# Mutating a minibinder against a glycosyltransferase

The target was a glycosyltransferase family 4 protein from *Collinsella aerofaciens*, possibly just one domain of it.

Target sequence: MLTLFASREILSRFPDTKIVFGGDGEVEKNKSLAAELGIAERCEFHGWVAGAEREELFERAAVYCLPSKNEGLPMSVLEAMARGIPTVATPVGGIPQVINDGVDGVLIPVDNHQALAVALNHLLESSELRKEMGTLARKKILSSFDINLLLSEILGIYCNATSGN

Starting binder sequence: SNSPEEMLKVILKQIERMDDEFIEQVFDLIFVLLKFSEDLEKVLEILENYLKEIKKFMDETKDKKAKEQAKVLYNIVLEKYEEVKKEIAQ

The two are predicted to dock like this:
Amino acid sequence: MLTLFASREILSRFPDTKIVFGGDGEVEKNKSLAAELGIAERCEFHGWVAGAEREELFERAAVYCLPSKNEGLPMSVLEAMARGIPTVATPVGGIPQVINDGVDGVLIPVDNHQALAVALNHLLESSELRKEMGTLARKKILSSFDINLLLSEILGIYCNATSGN
Amino acid sequence: SNSPEEMLKVILKQIERMDDEFIEQVFDLIFVLLKFSEDLEKVLEILENYLKEIKKFMDETKDKKAKEQAKVLYNIVLEKYEEVKKEIAQ
């Protein structure tokens, strides 16, 4: 997984960092790779998380990361932004419509773990940058975003994915 | 509009097309929006109104799938309502 390769570089500079995975896709493959890379002790694999557990994970997050190849408009990005958590993501699907690169989040190229590591290092180096970016992200989502249009777009993407289009 | 009432109406209008996981994700987002926009007492009031409106929808809908999925939403909202209620009582 692209995130595990970037995480090894991050941990050389920030060895106390926890790498938290929420989701149940390819968990055993990613656990094996984390062990092979020698970073398993810093990784947490929580599977699918919701409710209070999800809230707890976000509350302790310094940065949210979604370096996917293919997305509609992931609700996890919107949630991270609303919580004031700086987000690093790829410019796919609806993500470019919500993140202004360098302002309220960071956009990195698809399939580029080196760019991911650079972005994460940059954010981990400066709590002020994280606070500024997080504040702007929260402001955008809480005051500027039309949730009704967003929900309609998310539902449209959801229905297309389940129909096999 | 981003009113809490309109957010719920948008969800209920399409609830039969949502699986349980998606319903949880959508409500988690709405709860975060409420939590960071309102004080806890107002959040509790909004969640109470949500429970009333979902129950009304469940009683009125003839679509069996919509009723099932509205019940899923009801239980998720109830859990958060009780959680916020406890927090205020402290």
């Amino acid at each position: 997984m692209l995130t595990l390769f970037a995480s090894r570089e991050i941990l050389s500079r920030f060895p106390d960092t926890k790498i938290v995975f929420g989701g149940d896709g390819e968990v055993e493959k990613n656990k094996s790779l984390a062990a092979e890379l020698g970073i398993a002790e810093r990784c947490e694999f929580h599977g699918w998380v919701a409710g209070a557990e999800r809230e707890e994970l976000f509350e302790r997050a310094a940065v949210y990361c979604l370096p996917s190849k293919n997305e509609g408009l992931p609700m996890s990005v919107l949630e991270a932004m609303a919580r004031g958590i700086p987000t690093v993501a790829t410019p796919v699907g609806g993500i470019p419509q919500v993140i202004n690169d360098g302002v309220d989040g960071v956009l990195i190229p698809v399939d580029n773990h080196q760019a991911l590591a650079v972005a994460l290092n940059h954010l981990l180096e400066s709590s002020e940058l994280r606070k500024e970016m997080g504040t702007l992200a929260r402001k955008k989502i809480l005051s500027s975003f039309d949730i009704n249009l967003l929900l309609s777009e998310i539902l449209g993407i959801y229905c297309n994915a389940t129909s096999g289009n | 509009s981003n009113s809490p009432e309109e957010m719920l109406k948008v969800i209920l209008k399409q609830i039969e097309r949502m699986d349980d996981e998606f319903i949880e994700q959508v409500f988690d987002l709405i709860f975060v929006l409420l939590k960071f926009s309102e004080d806890l007492e107002k959040v509790l009031e909004i969640l109470e109104n949500y429970l009333k409106e979902i129950k009304k929808f469940m009683d009125e809908t003839k679509d069996k799938k919509a009723k099932e999925q509205a019940k899923v939403l009801y239980n998720i909202v109830l859990e958060k309502y009780e959680e916020v209620k406890k927090e205020i009582a402290q």

All structures and changes in binding described here were predicted by computer, and none was measured.

## 1. E6Q, D19Y and L33D

Predicted affinity after E6Q, D19Y and L33D stood below that of the starting binder, our first template. The mutations removed a charge from helix 1, put an aromatic ring in the following loop and made a hydrophobic site in helix 2 acidic. Neither binder could be placed reliably on the target, so contacts could not explain the loss.

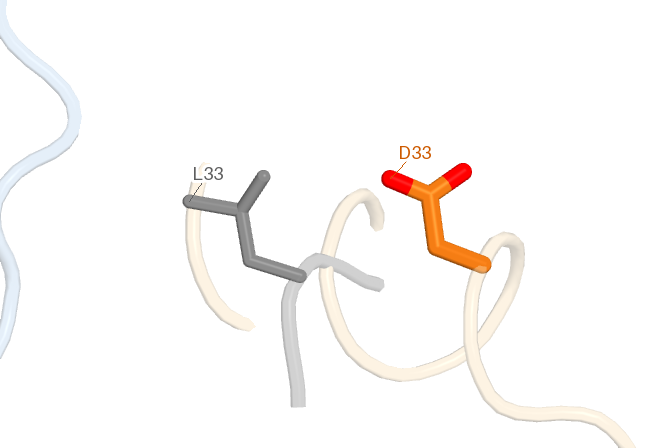
L33D with the old binder laid onto the new pose, the old side chain gray and the new one orange; no target residue (blue in these close-ups) is near enough to be drawn. Here and below, any dashes link polar atoms that lie close in one sampled model; some don't hold up in repeat predictions, and the text doesn't count them.

## 2. V32S

The thing to know about V32S was that it weakened the predicted interaction. It replaced a hydrophobic side chain in helix 2 with a small polar one. The binding position remained uncertain, leaving no contacts to interpret, and the template stayed unchanged.

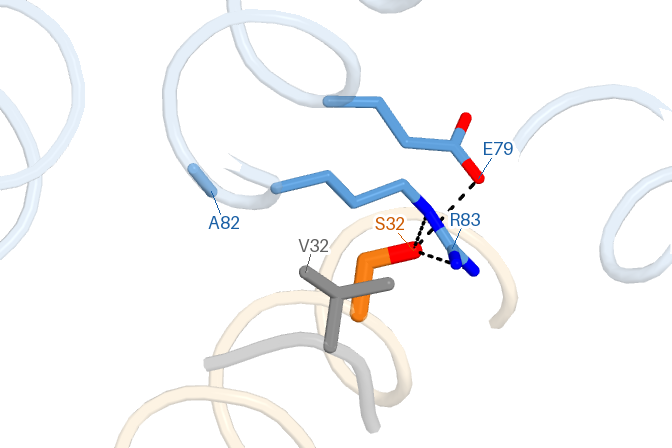
V32S with target E79, A82 and R83.

## 3. F36Y

When F36Y was applied, predicted binding went up. The binder now had a credible pose, with Y36 in helix 2 resting against target R83, R138 and L142. Tyrosine keeps phenylalanine's ring and adds a hydroxyl, which plausibly suited a patch mixing leucine with polar arginines. This variant became the template.

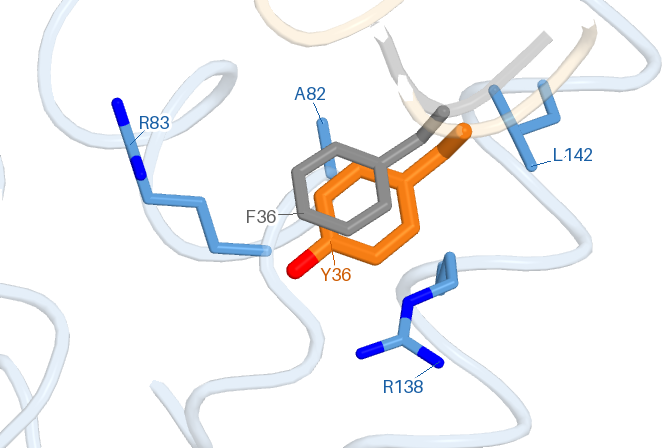
F36Y with target A82, R83, R138 and L142.

## 4. F22I

Computed affinity after F22I stood above the template's. In helix 2, F22 had lain against target M75, I154 and L155, whereas I22 kept only I154. Meanwhile, binder I11 gained target I147, and binder Q14 replaced V10 against target L151. The smaller side chain may have let helix 1 settle more favorably. F22I was carried forward.

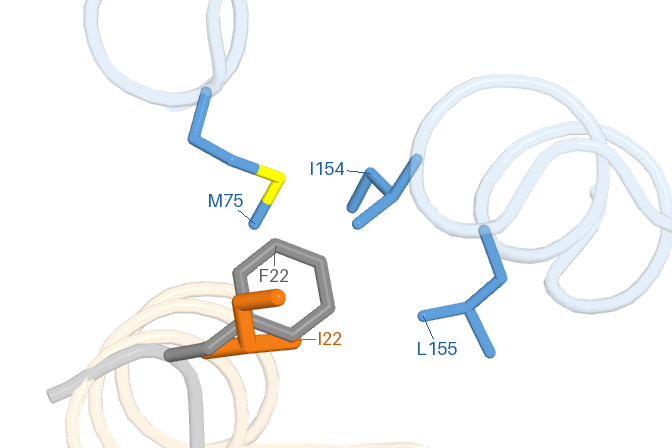
F22I with target M75, I154 and L155.

## 5. L29R and Y36K

Together, L29R and Y36K greatly weakened the predicted interaction, and no dependable pose remained. Both sites were in helix 2. L29 had nestled against target L78, E79 and F145, a largely hydrophobic spot where a charge could be costly to bury. Y36K replaced the ring beside target R83, R138 and L142 with a positive charge that the arginines might repel. Either could have done the damage, and neither was kept.

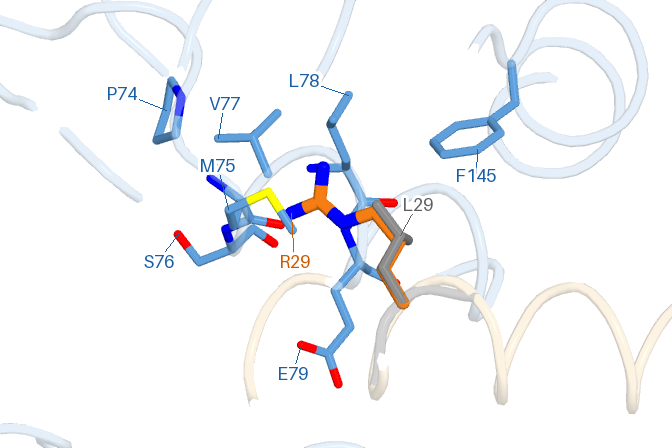
L29R, with the variant laid onto the earlier pose, among target P74, M75, S76, V77, L78, E79 and F145.

## 6. K80R

With K80R, predicted binding stayed about flat. K80 in helix 4 had only grazed target E55, while arginine formed a salt bridge with it and contacted target G51. An exposed salt bridge often gains little because water already satisfies both charges, which may have applied here. The template kept K80.

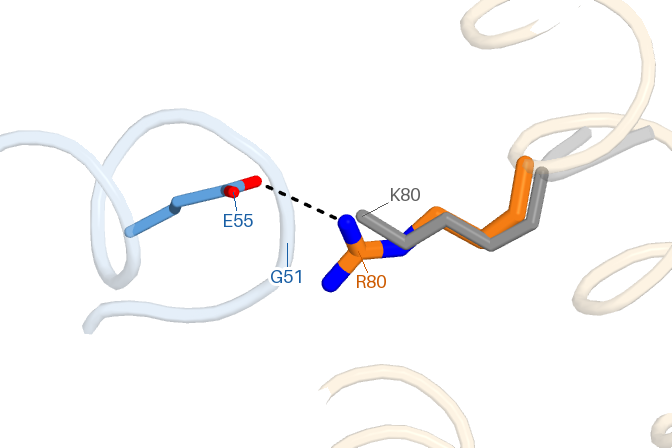
K80R with target G51 and E55.

## 7. K13T, L29R and K35E

Predicted affinity after K13T, L29R and K35E stood far below the template's, and the pose again became unreliable. K13 in helix 1 had made no consistent contact. K35 in helix 2 had brushed target E55, so a glutamate there risked repulsion. L29R again disturbed the site beside target L78 and F145. Its presence in both large losses made it the leading suspect, although it was never tested alone. The variant was dropped.

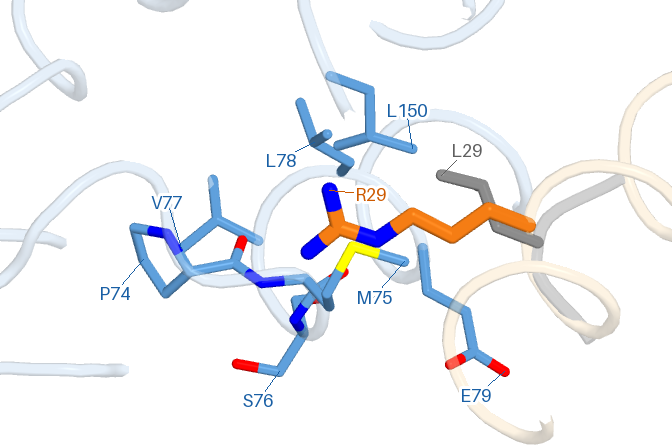
L29R, with the variant laid onto the earlier pose, among target P74, M75, S76, V77, L78, E79 and L150.

## 8. D28K

D28K left the modelled interaction essentially alone. This helix 2 position exchanged a faint contact with target R54 for a faint one with target G51. Tolerating a charge reversal suggested that the side chain contributed little in this pose. The template kept D28.

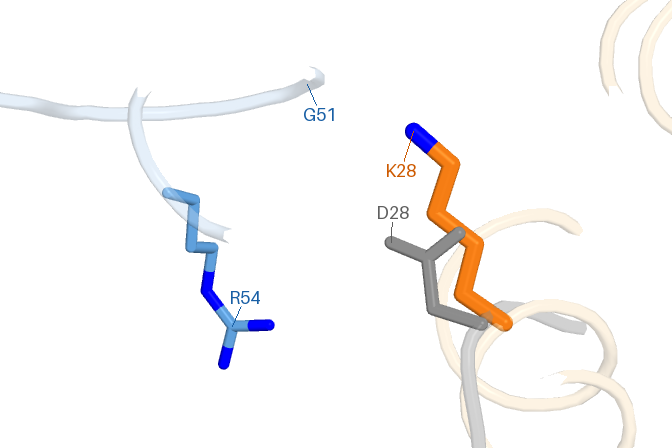
D28K with target G51 and R54.

## 9. M7W, R17E and E83I

When M7W, R17E and E83I were applied, predicted binding rose. In helix 1, W7 offered a broader surface to the same target residues that methionine had met, F145 and I147. Position 17 stayed in marginal contact with target L155 and I157. In helix 4, E83I removed a negative charge near target E55 and added contact with target G51.

Elsewhere, binder I22 gained target L155, while binder N2 lost target I147 and binder Q14 lost target L151. Binder D28 formed a salt bridge with target R54 but also approached acidic target E79. Better packing and less repulsion were both plausible, and no single mutation could take the credit. All three entered the template.

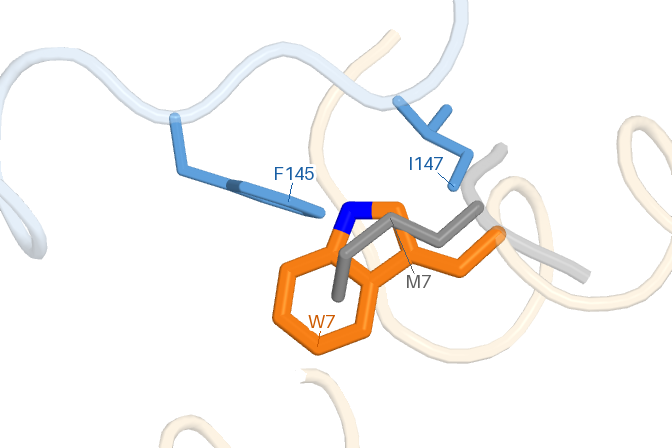
M7W with target F145 and I147.

## 10. D28N and E87K

Computed affinity after D28N and E87K stood above the template's. N28 still leaned on target R54, giving up the salt bridge but escaping the like charge of target E79. In helix 4, E87K turned repulsion from target E59 into a salt bridge. Binder K35 and K80 ended up near target R83 and R54, respectively, both potentially unfavorable pairings. Relief from acidic neighbors may have outweighed this, though the mutations were not separated. Both were kept.

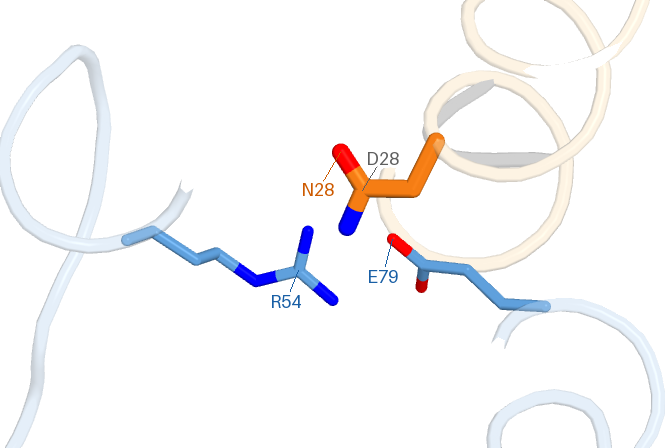
D28N with target R54 and E79.

## 11. N2D, I11Y and N28D

The combination of N2D, I11Y and N28D weakened the predicted interaction. Position 2, in the opening loop, lost its light touch on target F145. D28 restored both the salt bridge to target R54 and the repulsion from target E79. The pose also shifted: position 11 moved from target I147 to target L73, and binder W7 left target F145 and I147 for target L73 and G94. The bulkier tyrosine may have displaced helix 1, but its effect was not isolated. The template was unchanged.

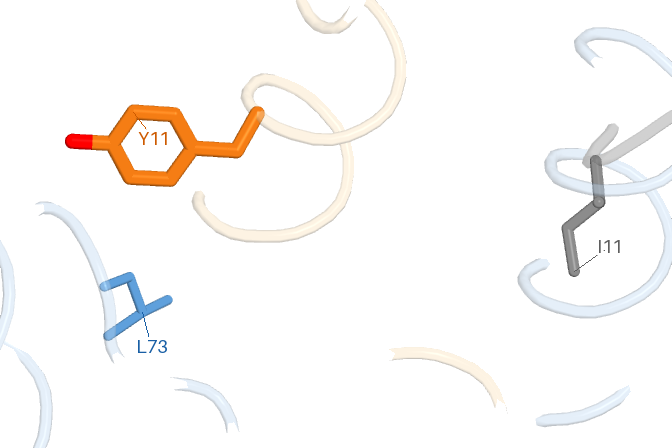
I11Y beside target L73, with the old binder laid onto the new pose.

## 12. E17K

With E17K, predicted binding went down. Glutamate in helix 1 had skimmed target L155 and I157, while lysine made fuller contact with L155. Binder E79 lost target G51, but binder K80 also moved away from the like charge of target R54. These mixed changes gave no clear explanation, and E17 stayed.

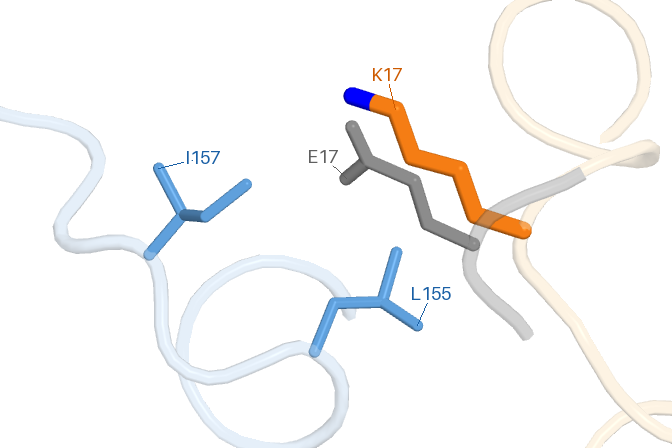
E17K with target L155 and I157.

## 13. D39K

Predicted affinity after D39K stood above the template's. Neither side chain at this loop position held a lasting contact with the target, yet the pose shifted. Binder P4 gained target S144, binder W7 traded target I147 for V98 and S144, and binder V10 left target I147 and N148. The effect was presumably indirect, perhaps through overall charge or loop conformation. This variant became the template.

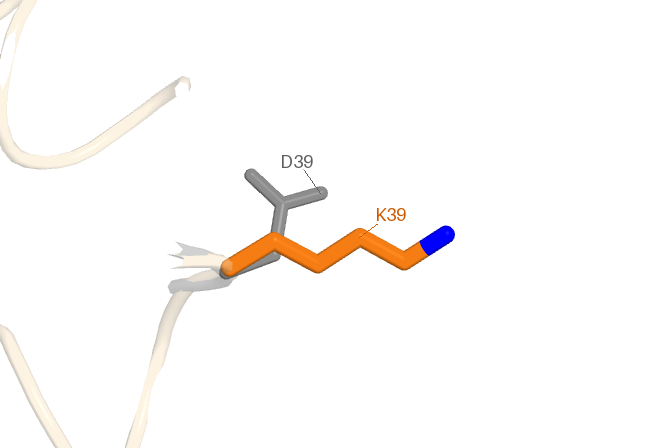
D39K with the old binder laid onto the new pose and no target residue near enough to be drawn.

## 14. E6K

E6K made the modelled interaction weaker. Position 6 in helix 1 had no persistent target contact before or after, but the pose shifted: binder P4 and W7 gave up their newly gained contacts, and W7 and V10 returned to target I147. The cause was unclear, but adding positive charge was evidently no general recipe. E6 was retained.

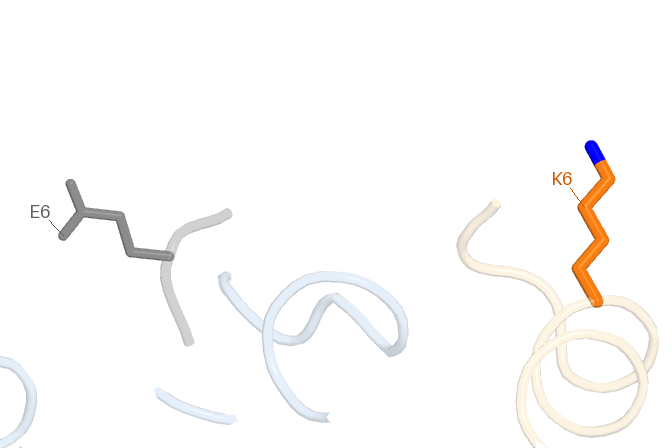
E6K with the old binder laid onto the new pose and no target residue near enough to be drawn.

## 15. Y50W

When Y50W was applied, predicted binding fell. Y50 in helix 3 had lain against target L151 and L155 and hydrogen-bonded to their backbone. Tryptophan, larger and lacking the hydroxyl, kept no stable target contact, and helix 1 slid back toward target I147. Tyrosine's size and hydrogen bonding probably both suited this site. The template kept Y50.

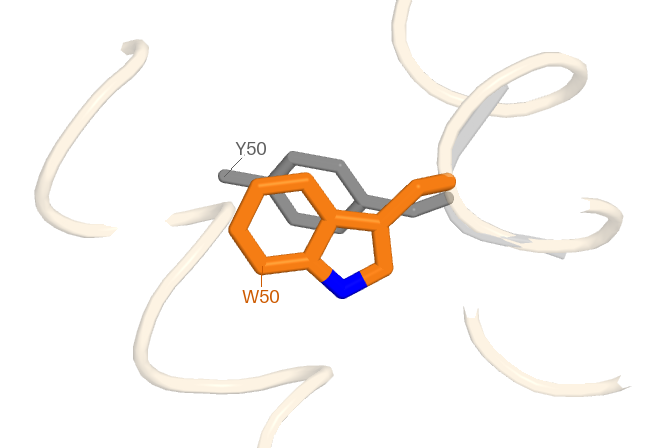
Y50W with the old binder laid onto the new pose and no target residue near enough to be drawn.

## What this target wants from a binder

The best design was variant 13, carrying M7W, R17E, F22I, D28N, F36Y, D39K, E83I and E87K. Its predicted binding was far better than the starting binder's, and its interface was modelled with confidence.

Final binder sequence: SNSPEEWLKVILKQIEEMDDEIIEQVFNLIFVLLKYSEKLEKVLEILENYLKEIKKFMDETKDKKAKEQAKVLYNIVLEKYEIVKKKIAQ

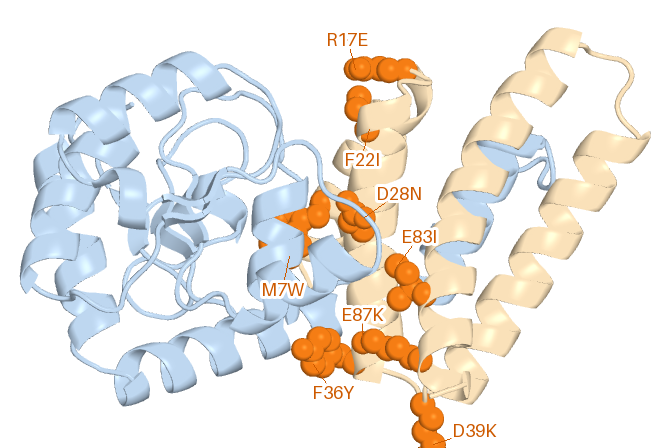
The final complex, with the target pale blue, the binder pale orange and the side chains that differ from the start as orange spheres.

The predictions favored a hydrophobic face centered on binder helix 2. L29 met target L78 and F145, V32 met target E79, A82 and R83, and L33 met target I141, L142, F145 and I147. Binder F27 and I30 covered target L151, while in helix 1 the large ring of W7 spanned target L73, V98, K140, S144 and F145. Every variant that put a polar or charged residue at 29, 32 or 33 fared worse, although only V32S was tested alone.

Tyrosine was favored at binder positions 36 and 50, where it combined packing with hydrogen bonds, to target R138 and to the backbone of target L151 and L155, respectively. Extra bulk was no sure gain, since isoleucine beat phenylalanine at 22 and tyrosine beat tryptophan at 50.

Around the edge, the predictions leaned toward keeping acidic side chains at 28, 83 and 87 away from target E79, E55 and E59, though that evidence came from combined mutations. A new salt bridge alone was not enough at 80. Finally, the models preferred glutamate to lysine at 6 and 17, and lysine to aspartate at 39, so even positions with little or no target contact deserved individual testing.